The target was HypA, a nickel metallochaperone of hydrogenase maturation, from a Parcubacteria group bacterium, and the site was a patch where helix, strands and loops meet.

Target sequence, possibly a single domain of the protein: MHDLHAADLILKLVLSKANENKLLAVKKIVLELGSVIEHGAAINPDNLAFNIKLLARSTPARNAEIVIKPAAGNSWKLAEIEGD

Starting nanobody, numbered sequentially along the chain: QVQLVESGGGLVQAGGSLRLACIASGRTSSLSKMAWFRQAPGKEREFVAAIVWEIDSTYYGESVKGRFTISRDNAKNTVYLQMNRLKPEDTAVYFCAAGDGENLGLYNPENYEFWGQGTQVTVSS

This is the structural model for those sequences.
């Protein structure tokens, strides 16, 4: 499931960045998402956000707002995290 | 500015194993990921495996999952592909690829800026 792989990667990077910045909670995650094609299908932004929230439930990111902005190309990136 | 050199390809009988190595040199400090792709005659380049540096996570194509293992040696900027239980369908030129910066895509060749010249793997029946 390509959306689950992307969600897992994003969450791991979010948690890594949160730890580096000594955030006790992550309040906001901003992603830039282009037309990412995995095995012939584009990643659906709503499914991606749902899967990140699901994986995050037992982490400091459990209550984070997830914002997905369109991007050019067939790639994606973690643009920003905010928290306390 | 990054050079990738593959080694370890060759001829092997079905069911056998090979270990590929890819050595990165040059401005390697900005690399965020490395991957293996393969291209069989008449086919498009296919994703095989990737490793993401910061989180040490590995990802595999469906056709190789459970048989191939990607790993790295941080001290030498080297990535390996251990290929077990090889099948004739694994016959291809195997390319090492590397990417930098903020692009986190793994599965599309366009997500990688640096490429090796490739090493031939031939699996005989």
């Amino acid at each position: 499931m390509h959306d689950l792989h992307a969600a897992d990667l994003i969450l791991k990077l979010v948690l890594s960045k949160a730890n580096e910045n000594k955030l006790l909670a992550v309040k906001k995650i901003v992603l830039e998402l282009g037309s990412v094609i995995e095995h012939g299908a584009a990643i659906n932004p709503d499914n991606l956000a749902f899967n990140i929230k699901l994986l995050a439930r037992s982490t400091p990111a459990r209550n984070a707002e997830i914002v997905i902005k369109p991007a050019a190309g067939n790639s994606w990136k973690l643009a920003e995290i905010e928290g306390d | 500015q990054v050079q990738l050199v593959e080694s370890g390809g060759g001829l092997v009988q079905a069911g056998g194993s090979l270990r590929l190595a890819c050595i990165a040199s040059g401005r390697t400090s900005s690399l965020s990921k490395m991957a293996w792709f393969r291209q069989a005659p008449g086919k498009e380049r296919e994703f095989v495996a990737a490793i993401v540096w910061e989180i040490d996570s590995t990802y595999y194509g469906e056709s190789v999952k459970g048989r191939f293992t990607i790993s790295r040696d941080n001290a030498k900027n080297t990535v390996y592909l251990q290929m077990n239980r090889l099948k004739p369908e694994d016959t291809a030129v195997y390319f090492c690829a590397a990417g930098d910066g903020e692009n986190l895509g793994l599965y599309n060749p366009e997500n990688y800026e640096f490429w090796g010249q490739g090493t031939q793997v031939t699996v005989s029946s």

On the target, the site included helical residues H5, D8, L9, K12 and L13, strand residues E32, W76 and K77, and loop residues I37, E38, N74 and S75. All structures and outcomes were computed, not measured, so every effect on binding is a computational prediction. The starting nanobody had no reliable placement on the target. Every substitution was made in the nanobody, on the running best.

Round 1 introduced N103W and G105S in CDR3, and the modelled interface improved. The nanobody now settled into a defined position, with W103 against target E32, A71, S75, W76 and K77. S105 rested on target S75 and made a backbone hydrogen bond to it. The broad indole plausibly supplied an anchor that asparagine could not, though the substitutions were not tested apart. Both were kept.

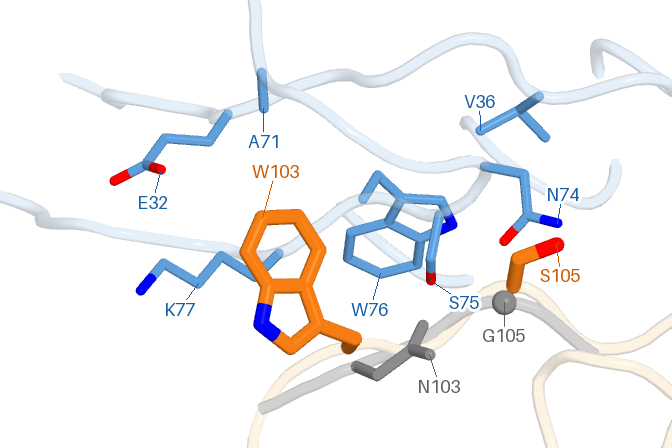
N103W and G105S near target E32, A71, S75, W76 and K77, with old side chains gray, new ones orange and target residues blue. The close-ups each come from a single predicted structure, whose polar contacts are dashed; a bond that most other predictions lack is treated as absent in the text.

In round 2, I55V in CDR2 was predicted to improve binding. Isoleucine had touched target L9, K12 and L13. Valine retained K12 and L13, and nanobody S57 came to rest against K12. The shorter side chain may have let the loop sit more comfortably on the helix. V55 joined the running best.

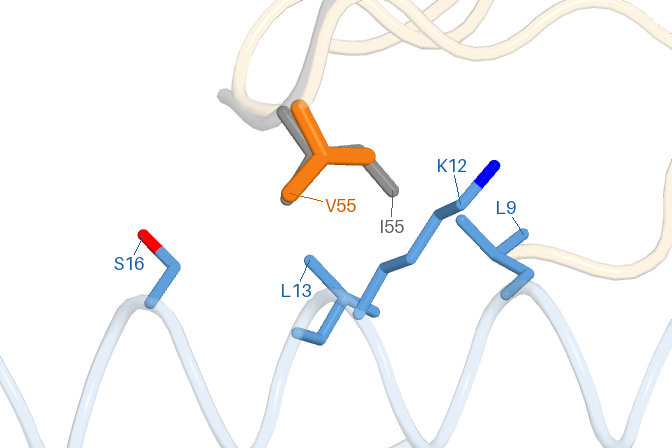
I55V beside target L9, K12, L13 and S16.

Round 3 tried G101D in CDR3, and the modelled interaction got weaker. Neither residue made lasting contact with the target. Elsewhere, nanobody L104 gained a backbone hydrogen bond to target W76, while nanobody Y59 stopped packing on target D8. Any effect was probably indirect, through loop shape, and glycine stayed.

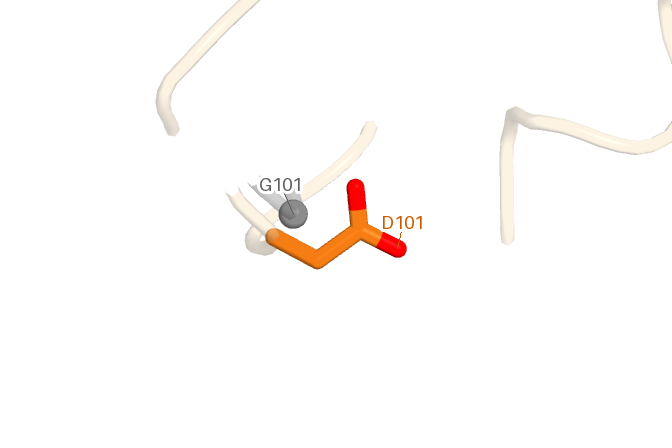
G101D, with no target residue close enough to be drawn.

Round 4 paired Y59W in CDR2 with S105K in CDR3, giving a much poorer predicted binder. Y59 had lain against target H5, D8 and L9, hydrogen bonding to D8 and the L9 backbone, while S105 had sat against target S75. The model could no longer place the nanobody reliably. Either larger side chain might have disturbed the fit, and neither was kept.

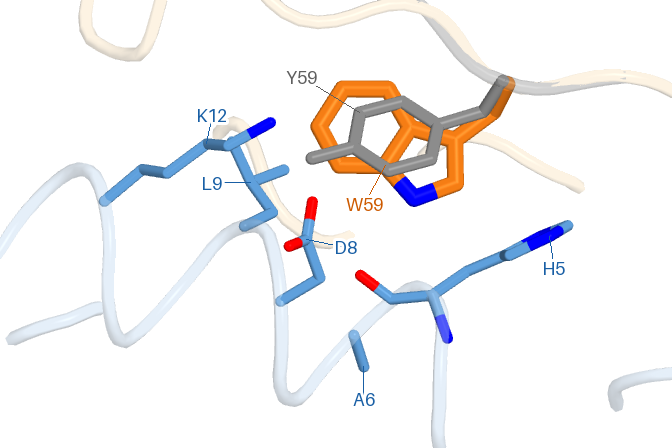
Y59W laid onto the earlier design's pose, near target H5, D8, L9 and K12.

With W53P in CDR2 and L104F and Y107S in CDR3, round 5 made the modelled interaction stronger. L104 had packed only on target W76. F104 also reached L9 and L13, bridging strand and helix while preserving backbone hydrogen bonds to S75 and W76. S107 gave up the tyrosine's contacts with target H5, E38 and H39 and merely grazed I37. Position 53 had no stable contact before or after. The phenyl ring's wider hydrophobic reach was a plausible cause, though it was not tested alone. All three were carried forward.

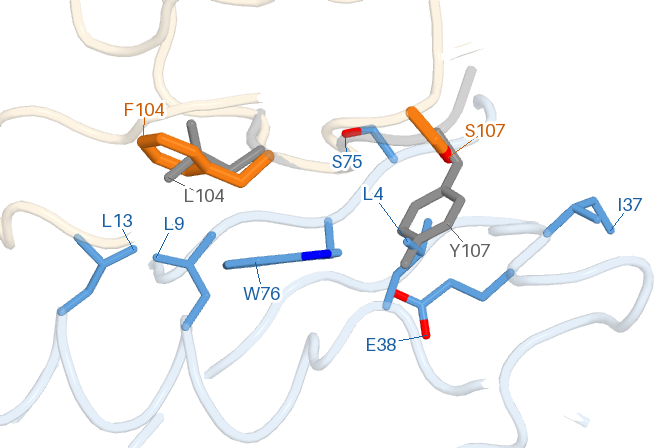
L104F and Y107S among target L9, L13, I37, E38, S75 and W76.

Round 6 combined Y59R with E110S in CDR3 and was far less likely to bind, by the model. Y59 had packed on target H5 and L9 and hydrogen bonded to D8, and E110 had hydrogen bonded to target N74. No dependable binding position remained. Arginine might seem a natural partner for D8, but it lacks the ring that lay against the helix. The pair was dropped.

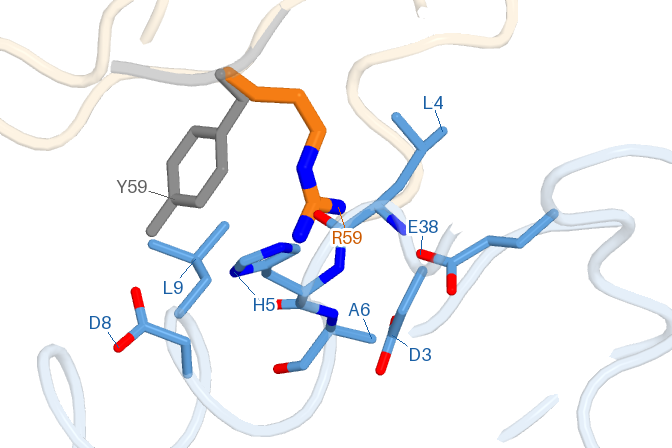
Y59R laid onto the earlier design's pose, near target H5, D8 and L9.

V52Y in CDR2 came alone in round 7, and the modelled interface deteriorated sharply. Valine had packed against target L9, whereas the tyrosine variant found no settled position. A bulky ring probably did not fit where the small branched side chain met the helix, so V52 stayed.

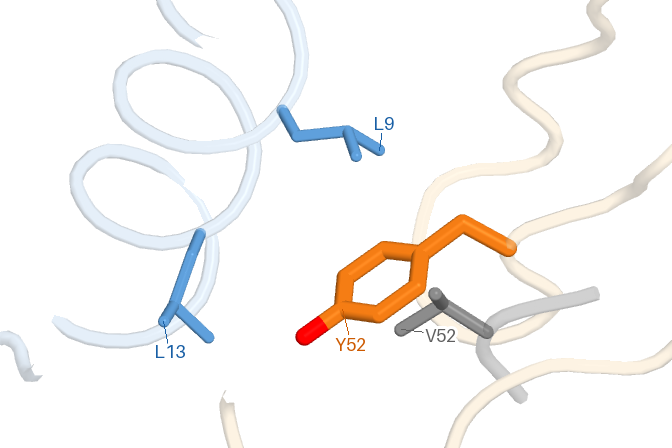
V52Y beside target L9 and L13.

Round 8 made E54Q in CDR2 and W103L, which together were predicted to impair binding severely. E54 had hydrogen bonded to target S16 and formed a salt bridge with K17, despite lying near the like-charged E20. W103 had covered the patch from target E32 to K77. The variant lost its defined placement, perhaps through the missing charge, the missing indole or both, and was discarded.

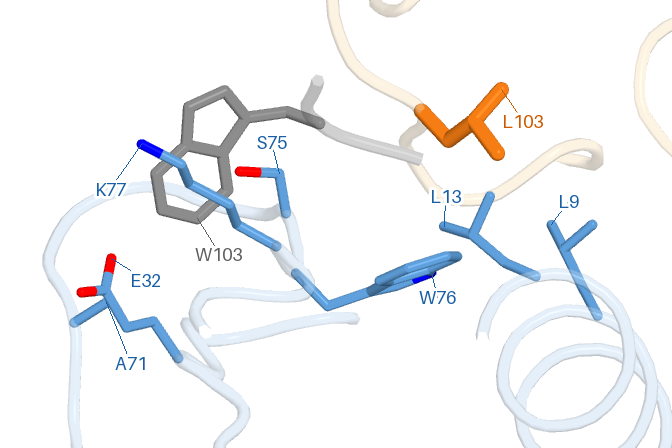
W103L near target E32, A71, S75, W76 and K77.

In round 9, G101D and S107L produced a better predicted binder. Where serine had only brushed target I37, L107 packed on H5 and E38, restoring nonpolar bulk to that edge of the site. D101 again made no lasting contact. Nanobody S105 gained a hydrogen bond to the target N74 backbone, and nanobody E54 moved from target S16 to L13. Since G101D alone had been unfavorable in round 3, leucine was the likelier contributor, although the background had changed. Both entered the running best.

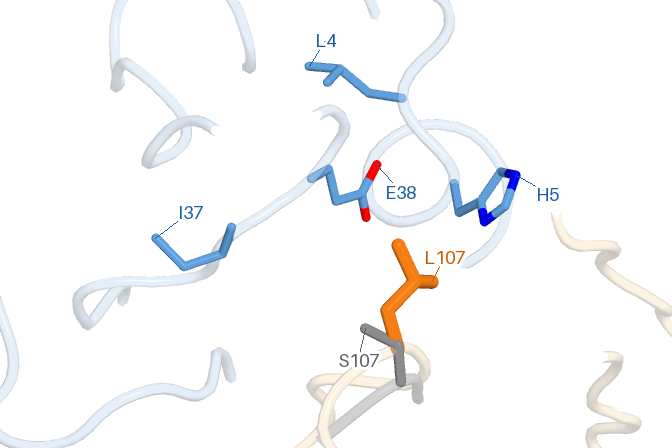
S107L beside target L4, H5, I37 and E38.

Round 10 brought V55Q, W103Y and F104G, and the modelled interaction became much weaker. The original residues had covered target K12 and L13, the patch around K77, and the surface spanning L9, L13 and W76, respectively. With all three changed, the model found no convincing arrangement. Glycine removed the bridging side chain entirely, but the blame could not be divided. None was kept.

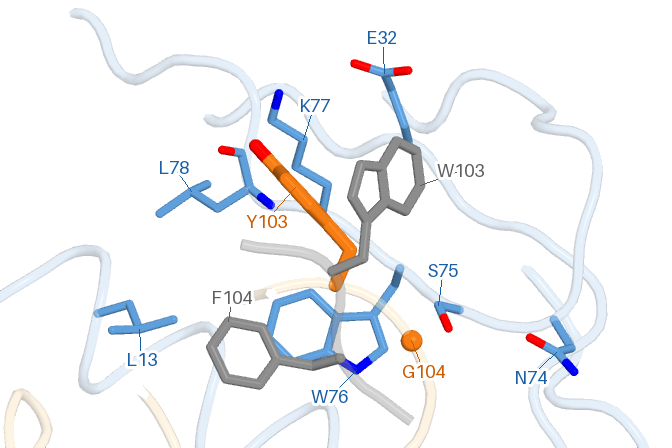
W103Y and F104G laid onto the earlier design's pose, near target L13, E32, S75, W76 and K77.

F104V and N111S, both in CDR3, left the round 11 design far less likely to bind, by the model. It had no reliable placement. N111 had only skimmed target S75, so suspicion fell mainly on valine, which was probably too short to span target L9, L13 and W76 as phenylalanine had. The running best was unchanged.

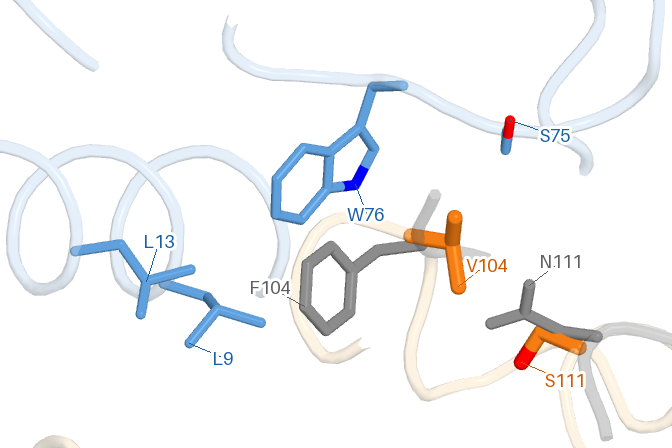
F104V and N111S near target L9, L13, S75 and W76.

Round 12 tested F104L with E110S, and the modelled interface deteriorated. L104 still packed on target L9 and W76 and kept the backbone hydrogen bonds to W76, but it missed L13. S110 hydrogen bonded to target N74 as glutamate had, while nanobody L107 slipped off target H5. Leucine seemed only a partial replacement for the ring, and the pair was set aside.

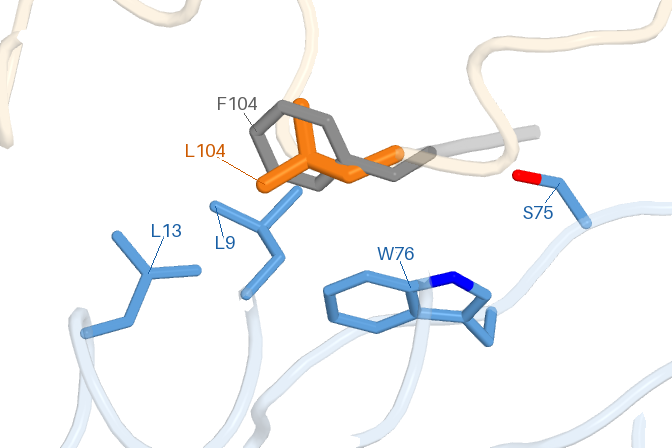
F104L among target L9, L13, S75 and W76.

In round 13, Y59F and N111R were predicted to impair binding greatly. F59 packed on target L4 and L9, but lost the tyrosine's packing on H5 and D8 and its hydrogen bonds to D8 and the L9 backbone. R111 gained a hydrogen bond to target S75, while nanobody F104 lost one to W76 and L106 left L9. The pattern suggested that the tyrosine hydroxyl mattered, though arginine may have contributed. Neither was retained.

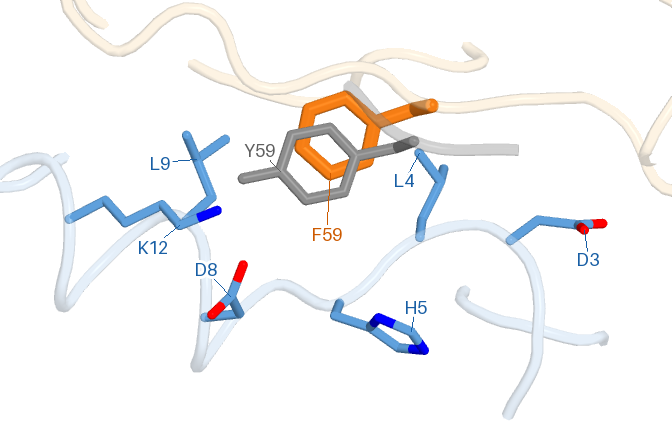
Y59F near target L4, H5, D8 and L9.

Round 14 substituted W103E and F104H, yielding a far poorer predicted binder. E103 touched only target S75, abandoning E32, A71, W76 and K77. H104 retained target L13 and W76 but lost L9 and the backbone hydrogen bonds to W76. New contacts between nanobody E62 and target H39 did not make up for this. Smaller, more polar side chains apparently suited this surface poorly, and both were rejected.

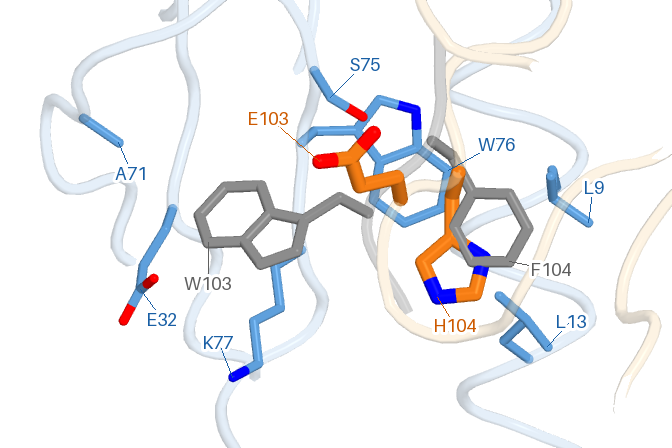
F104H and W103E among target L9, L13, E32, S75, W76 and K77.

V55Q and F104Y followed in round 15, and the modelled interaction weakened drastically. V55 and F104 had both packed on target L13, and the variant could not be placed with confidence. Each substitution brought a polar group toward that hydrophobic surface, so either might have been responsible. Both were dropped.

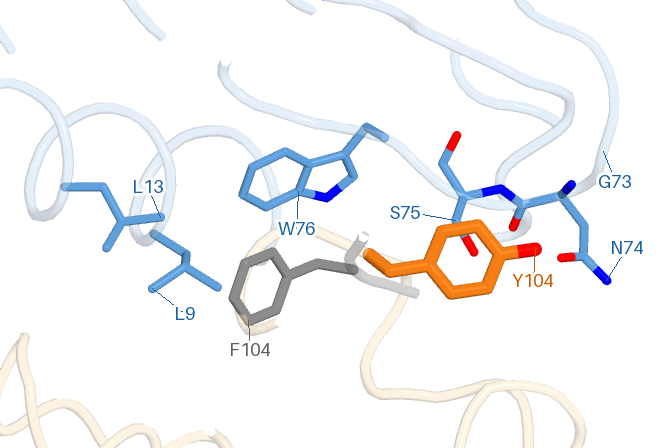
F104Y laid onto the earlier design's pose, near target L9, L13, S75 and W76.

Round 16 combined Y59W, W103Y and E110W and was less likely to bind, by the model. W59 kept the packing on target H5 and L9 and a hydrogen bond to D8, but not the bond to the L9 backbone. Y103 reached only target S75 and K77, and W110 packed on target N74 instead of hydrogen bonding to it. These aromatics apparently preserved the interface only in part, and none was kept.

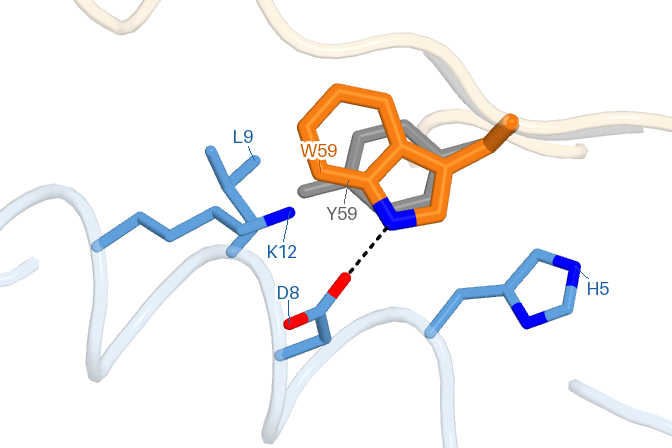
Y59W beside target H5, D8, L9 and K12.

The overall best was the round 9 design, carrying W53P, I55V, G101D, N103W, L104F, G105S and Y107L. It was a far better predicted binder than the start, with a confidently modelled interface.

Its sequence: QVQLVESGGGLVQAGGSLRLACIASGRTSSLSKMAWFRQAPGKEREFVAAIVPEVDSTYYGESVKGRFTISRDNAKNTVYLQMNRLKPEDTAVYFCAAGDDEWFSLLNPENYEFWGQGTQVTVSS

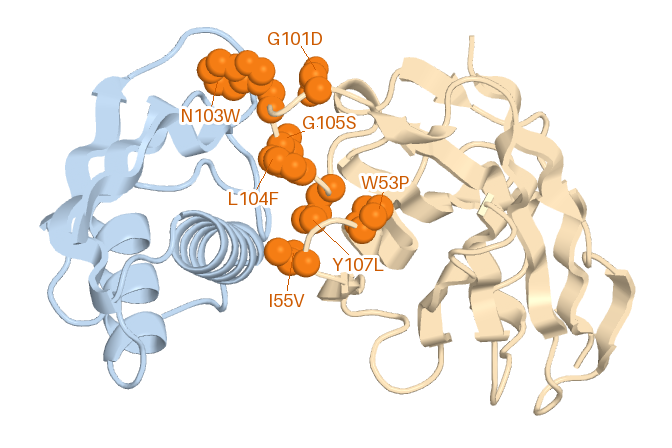
The whole final complex, with the target pale blue, the nanobody pale orange and side chains that differ from the start as orange spheres.

The predictions favored a nanobody that gripped the target's helix and W76 strand together. In CDR3, that meant tryptophan at 103 to cover target E32, A71 and S75 through K77, and phenylalanine at 104 to bridge L9, L13 and W76 while its backbone paired with the strand. Serine at 105 and a hydrogen bonding residue at 110 suited the N74 loop, and leucines at 106 and 107 covered L9 and the H5/E38 edge. In CDR2, the model preferred compact valines at 52 and 55 against the helix, and tyrosine at 59, offering a ring for H5 and L9 and a hydroxyl for D8.

The predictions argued against bulk at 52, smaller residues at 103, smaller or more polar residues at 104, glutamine at 55 and replacing Y59. Apart from V52Y, those warnings came from combined substitutions, so they remained inferences about the individual positions.